Interviewer: The target is a YdhG-like domain-containing protein from Alphaproteobacteria: MGKSQTVEEFLSALSHRRIDDIRALRRILLGVDPGVSERIKWNAPSFCWAGDDRITMRLHPGDRLELILHRGVKTKDASTFRFVDPTGRIEWAAPDRGVVRINDPEADIEELVALAKAWFAATA

The starting nanobody, numbered sequentially along its chain, is: QVQLQESGGGLVQAGGSLRLSCAASGSITNSLVMGWYRQAPGKQRELVAVITSRFIVYADSVKGRFTISRDNAKNTVYLQMDSLRPEDTAVYYCNAFDLTNPADDYWGQGTQVTVSS

Co-folded model of the target and the binder:
């Protein structure tokens, strides 16, 4: 269990009712910018930009599929952080940490691309 | 295959205006998202503006000064840059992103914008 796992290895072993949506969402997020990379963080696929995790899936419990928008593992000063949500979809837990619930990633692809591009730009 | 042709860059005084254009040709689809990025010397490439069928995204540094628009009949996107500042000096790149094939994006060769004080 201590070895590093690729996102593909993780997904191939995952038992989740929404696996096809998860794979679609992964494809969308990887394609947002050539500088996006992926790894496993918090027991889920995580999308890194500017040297740290920025968007991480939340897949549990049950059939949950959400995106966690964040600025990495370490707490950062958010007192001057400002982000204007272009989609209106973010449920905020902190000024720089939010949750987006995913219903149909392919139907929502335009919205997800806009949101991811904005978030990566804001957290560079 | 999509090809992007940029125009409109140049030298301008601070406080002035420029209008960049980017025409797309080739295998154009309705799912093509277009926009502008820029790269100043010694800095990472950064988003300036993106336009989709439903959304417009601006970098915070350009909001209220830059306006992106699109002419779908001509497959051309424009960036109107007003109230230019020396820190807007950069190479501006047109980008097109295919929503149905997210791994594929296309880049222009870039156009220099230089803002003198």
């Amino acid at each position: 269990m201590g070895k590093s796992q690729t996102v593909e290895e993780f997904l191939s072993a995952l038992s989740h009712r929404r696996i096809d949506d998860i794979r679609a969402l992964r494809r969308i997020l990887l394609g947002v910018d050539p500088g996006v990379s992926e790894r496993i963080k918090w027991n889920a696929p995580s999308f890194c930009w500017a040297g740290d995790d920025r968007i991480t899936m939340r897949l549990h419990p049950g059939d949950r599929l959400e995106l966690i928008l964040h600025r990495g593992v370490k707490t950062k000063d958010a007192s001057t952080f400002r982000f204007v949500d272009p989609t209106g979809r973010i449920e905020w837990a902190a000024p720089d940490r939010g949750v987006v619930r995913i219903n149909d990633p392919e139907a929502d692809i335009e919205e997800l691309v806009a949101l991811a591009k904005a978030w990566f730009a804001a957290t560079a | 295959q999509v090809q992007l042709q940029e125009s409109g860059g140049g030298l301008v005084q601070a406080g002035g205006s420029l209008r960049l254009s980017c025409a797309a040709s080739g295998s154009i689809t309705n799912s093509l998202v277009m926009g502008w990025y820029r790269q100043a010397p010694g800095k990472q490439r950064e988003l300036v503006a993106v336009i989709t069928s439903r959304f417009i995204v601006y970098a915070d540094s350009v909001k209220g000064r830059f306006t992106i628009s699109r002419d779908n009949a001509k497959n051309t996107v424009y960036l109107q840059m007003d109230s230019l500042r020396p820190e807007d000096t950069a190479v501006y790149y047109c980008n097109a992103f295919d929503l149905t094939n997210p791994a594929d994006d296309y880049w222009g060769q870039g156009t220099q914008v230089t803002v003198s004080s």

Designer: All structures here are modeled, and the binding effects estimated from them have not been tested experimentally.

Interviewer: What does F97L do in the binder's CDR3?

Designer: Predicted affinity rises sharply, and this variant becomes the parent. Phe97 lies against the target's Gly31, Val32 and Val113, whereas leucine keeps only Val113. Fewer contacts don't explain a gain, but the ring may be too bulky for this spot between helices.

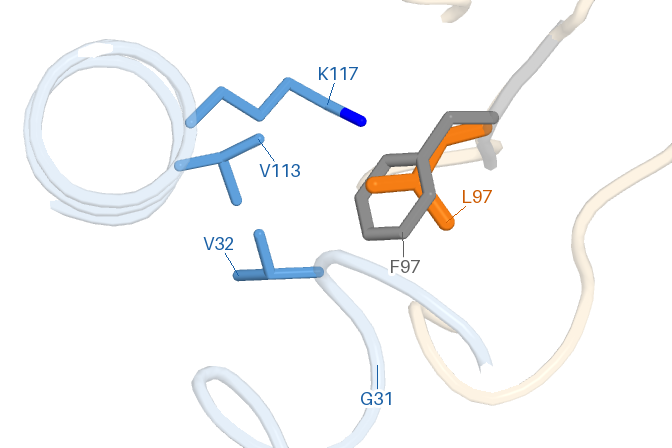
F97L is shown with the old side chain gray, the new one orange, and target residues Gly31, Val32, Val113 and Lys117 blue. These views use one predicted model apiece and draw its polar contacts as dashes; a bond that most other predictions lack is treated as absent in the text.

Interviewer: How about T52Y, in CDR2?

Designer: Predicted binding is far weaker, so threonine stays. Thr52 rests against the target's Glu110 and hydrogen-bonds to it. The tyrosine variant has no reliable bound arrangement, which suggests that its much larger side chain cannot fit there.

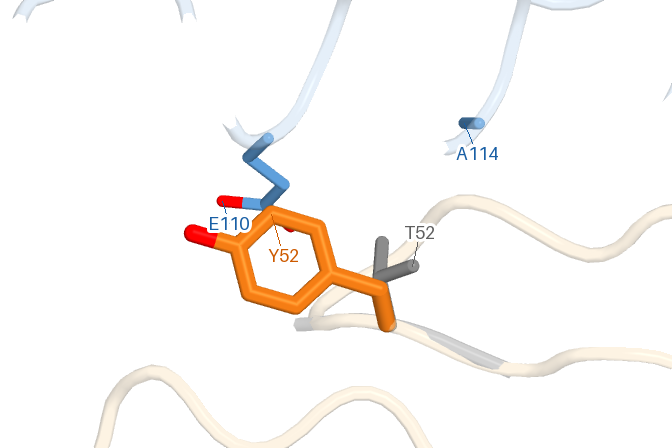
T52Y is overlaid on the parent's pose beside target Glu110 and Ala114.

Interviewer: And P102Y, in CDR3?

Designer: Predicted affinity hardly moves, and the parent stands. Pro102 touches the target's Arg27, while tyrosine also reaches Ile28 and Ile109 and hydrogen-bonds to Glu106. Elsewhere, binder Arg54 loses its packing against target Glu111, which may offset those additions.

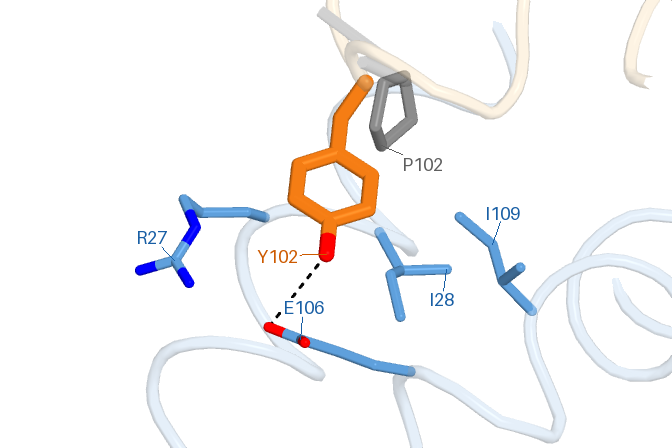
P102Y appears with target Arg27, Ile28, Glu106 and Ile109.

Interviewer: What happens with N30S+V57N?

Designer: The pair is predicted to be very harmful and is dropped. In the parent, CDR1's Asn30 has no steady target contact, while CDR2's Val57 covers the target's Pro86, Ala114 and Ala118. The variant cannot be placed with confidence. A polar amide on that nonpolar patch is the likelier problem, though the mutations aren't separated.

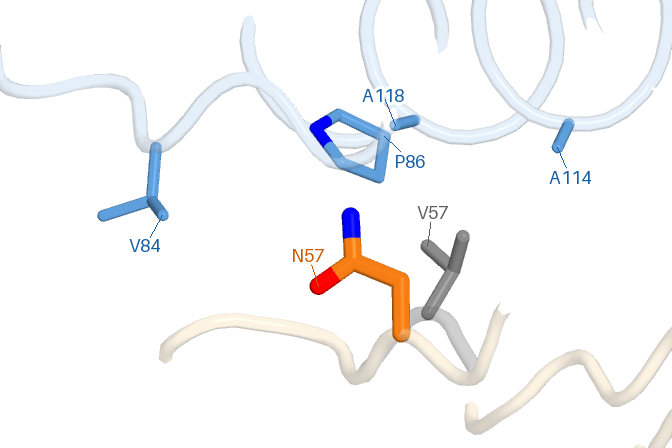
V57N is superimposed on the parent's pose near target Val84, Pro86, Ala114 and Ala118.

Interviewer: The next round changes CDR2 neighbors, R54F+F55L. How does it fare?

Designer: It underperforms in silico, so neither is kept. Phe54 still touches the target's Glu110 and Glu111, but lacks Arg54's backbone hydrogen bond to the former and salt bridge to the latter. Phe55 spans target Pro86, Thr87, Glu110, Glu111 and Ala114, while leucine reaches only Glu111. Either loss could matter.

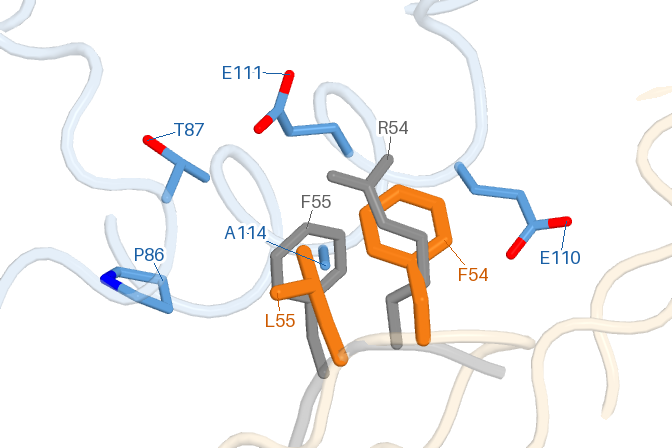
R54F+F55L is drawn with target Pro86, Thr87, Glu110, Glu111 and Ala114.

Interviewer: What about P102L?

Designer: It is predicted to boost binding and joins the parent. Leucine trades proline's contact with target Arg27 for Ile28, Gly31 and Ile109, although binder Leu97 eases away from target Val113. Since tyrosine brings no gain here, this nonpolar patch may suit a branched aliphatic chain better than a ring.

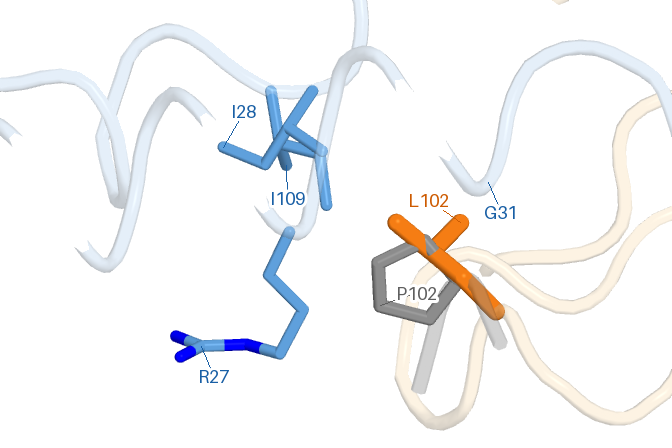
P102L is shown among target Arg27, Ile28, Gly31 and Ile109.

Interviewer: And V50I+L97F?

Designer: Predicted affinity falls steeply, and the parent is unchanged. In CDR2, Ile50 meets the target's Lys117 just as valine does. Phe97 presses against target Gly31, Val32, Val113 and Lys117, which leucine only grazes. Crowding by the ring would agree with the first round, but isoleucine may contribute too.

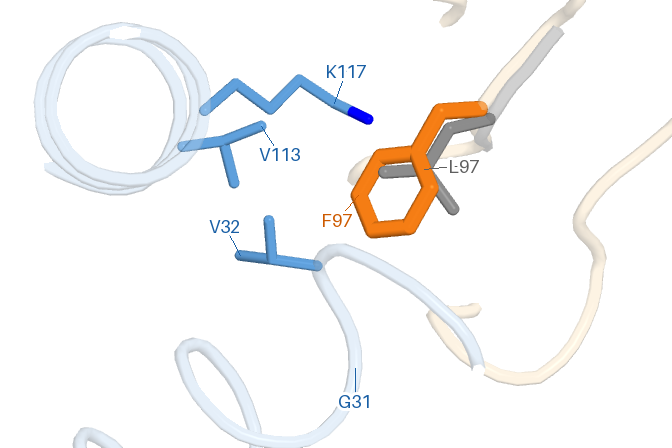
L97F appears beside target Gly31, Val32, Val113 and Lys117.

Interviewer: What does S53T do in CDR2?

Designer: It is predicted to be harmless but no help, so serine stays. Both residues make the same hydrogen bonds to the target's Glu110, including a backbone one. Threonine retains the hydroxyl, and there seems to be room for its extra methyl group.

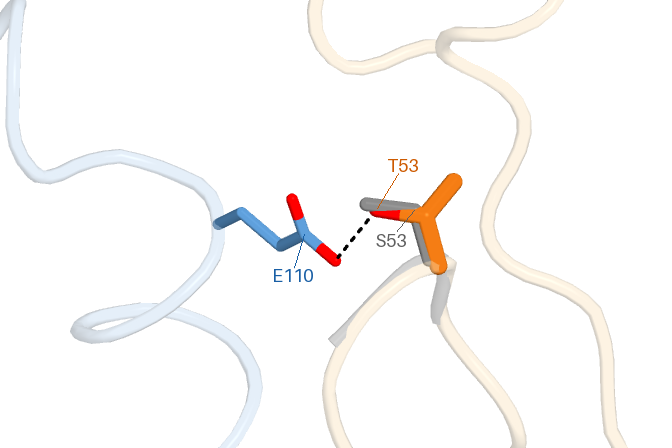
S53T is drawn next to target Glu110.

Interviewer: How does T52H+F55R compare?

Designer: It is predicted to diminish binding greatly, and both mutations are discarded. No dependable pose emerges, so the new contacts are unknown. Histidine may disrupt Thr52's hydrogen bond to target Glu110, while arginine brings a charge where Phe55 covers the target's nonpolar Pro86 and Ala114. Their shares can't be told apart.

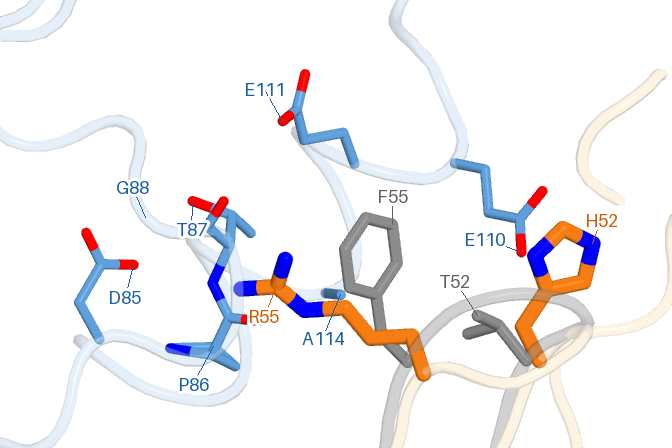
T52H+F55R is laid onto the parent's pose, with target residues including Pro86, Thr87, Glu110, Glu111 and Ala114.

Interviewer: And T29D, in CDR1?

Designer: Predicted binding is about the same, and the parent keeps threonine. Neither residue makes a lasting contact with the target, so the added negative charge probably has little to act on.

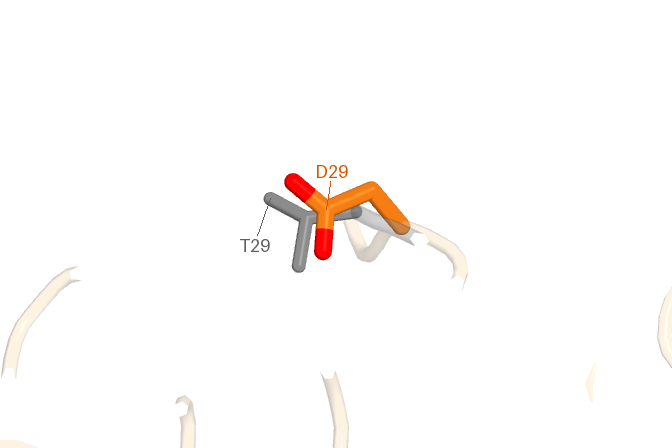
T29D is shown with no target residue near enough to draw.

Interviewer: What comes of I56T+D98N?

Designer: The variant ties with the parent in silico and isn't carried forward. Position 56 in CDR2 only brushes the target's Pro86, as isoleucine or threonine. Position 98 in CDR3 has no steady target contact, with or without its charge. Both seem peripheral despite having neighbors in the interface.

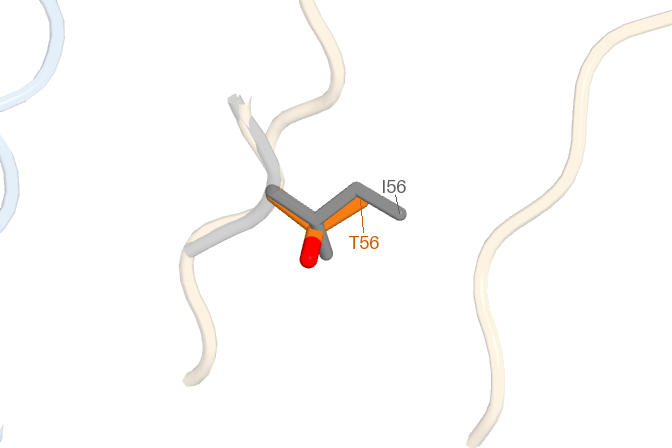
I56T is pictured without target residues, none being within drawing range.

Interviewer: How about L32F+A103S?

Designer: Predicted binding is stronger, and both enter the parent. Neither position 32 in CDR1 nor 103 in CDR3 holds a steady target contact before or after, though binder Val33 now meets target Lys117. The loops may settle differently, but the contacts don't establish a cause, and neither mutation can take the credit alone.

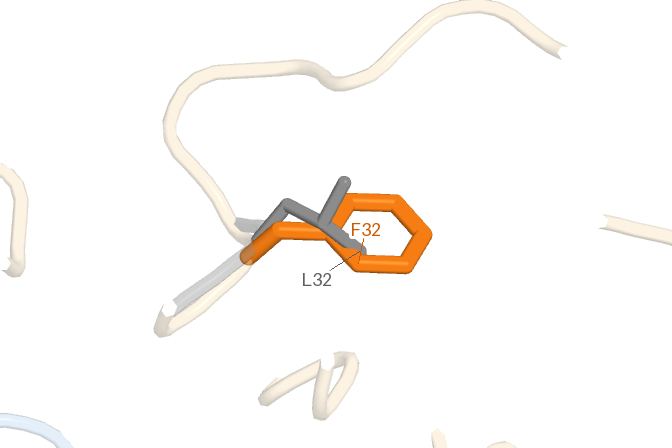
L32F is shown, with no target residue close enough to include.

Interviewer: What does R54P do?

Designer: It underperforms badly in silico, so arginine remains. Proline only skims the target's Glu110, giving up the backbone hydrogen bond there and the salt bridge to Glu111. Binder Thr52 also loses its hold on Glu110, and Ser53 loses its backbone bond to it. Proline has no amide hydrogen and restricts the backbone, so it plausibly distorts this whole turn.

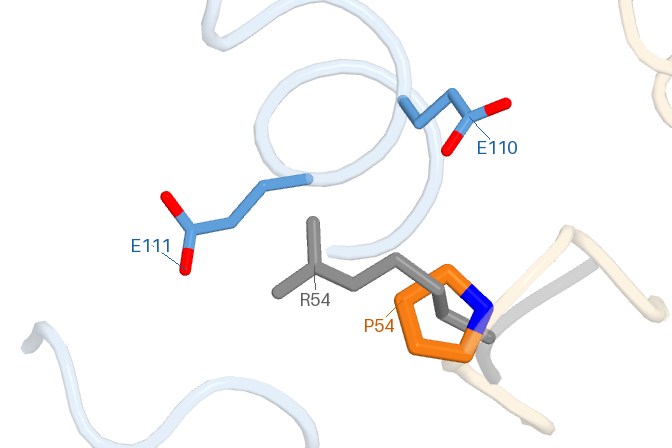
R54P appears with target Glu110 and Glu111.

Interviewer: And T52N?

Designer: Predicted affinity falls a long way, and threonine is retained. Asparagine can donate hydrogen bonds, yet the variant finds no convincing placement on the target. Taken with the tyrosine result, this suggests that Thr52's fit against target Glu110 depends on its compact shape and the position of its hydroxyl.

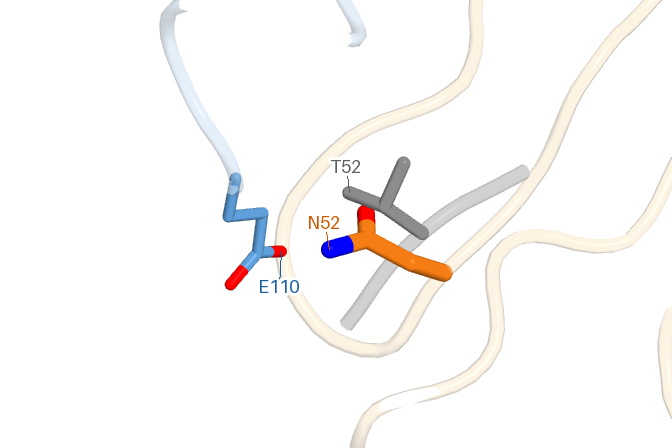
T52N is overlaid on the parent's pose by target Glu110.

Interviewer: What happens with N30D+L97R?

Designer: Together they are predicted to be strongly harmful, and neither is adopted. Asp30 comes just within reach of the target's Glu110, where asparagine has no steady contact. Arg97 meets target Gly31 and hydrogen-bonds to its backbone, but binder Arg54 loses its salt bridge to target Glu111, and binder Trp107 leaves target Pro34. Like charges near Glu110, or a long side chain replacing the lightly touching Leu97, could be shifting the binder.

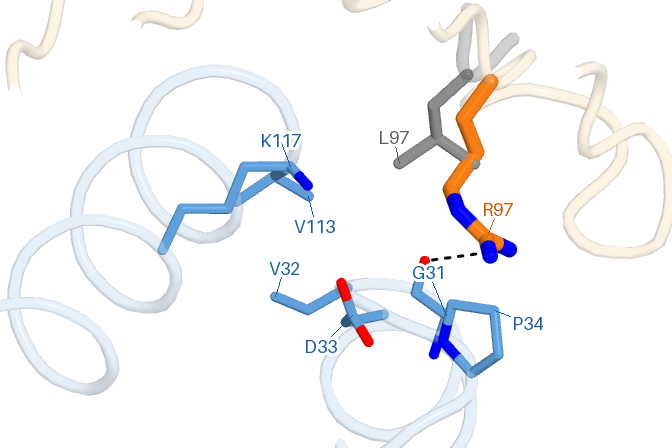
L97R is drawn with target Gly31, Val32, Asp33, Pro34, Val113 and Lys117.

Interviewer: Which design ranks best overall?

Designer: The one carrying L32F+F97L+P102L+A103S. Its predicted binding is far stronger than the starting design's, and its interface is modeled with confidence. Its sequence is: QVQLQESGGGLVQAGGSLRLSCAASGSITNSFVMGWYRQAPGKQRELVAVITSRFIVYADSVKGRFTISRDNAKNTVYLQMDSLRPEDTAVYYCNALDLTNLSDDYWGQGTQVTVSS

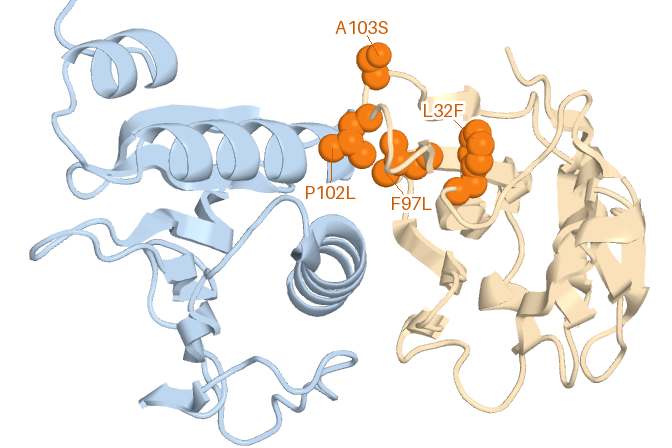
The final complex has the target in pale blue and the binder in pale orange, with the side chains of L32F+F97L+P102L+A103S as orange spheres.

Interviewer: So what does this target want from a binder?

Designer: The predictions favor a CDR2 turn that grips the target's acidic Glu110 and Glu111. That means threonine at binder position 52, serine or threonine at 53, and arginine at 54 for a backbone hydrogen bond and a salt bridge. Beside them, aromatic Phe55 and nonpolar Val57 cover the target surface around Pro86, Ala114 and Ala118. Binder Val33, Tyr37, Leu47 and Val50 surround target Lys117.

In CDR3, they favor aliphatic side chains: a lightly touching Leu97, Leu99 against target Ile109 and Val113, and Leu102 on target Ile28, Gly31 and Ile109. Outside the contact surface, Phe32 and Ser103 are favored as a pair.

They argue against larger residues at binder position 52, proline at 54 and phenylalanine at 97. Asparagine at 57, arginine at 97 and replacements for Phe55 also look unfavorable, though that evidence comes only from paired mutations.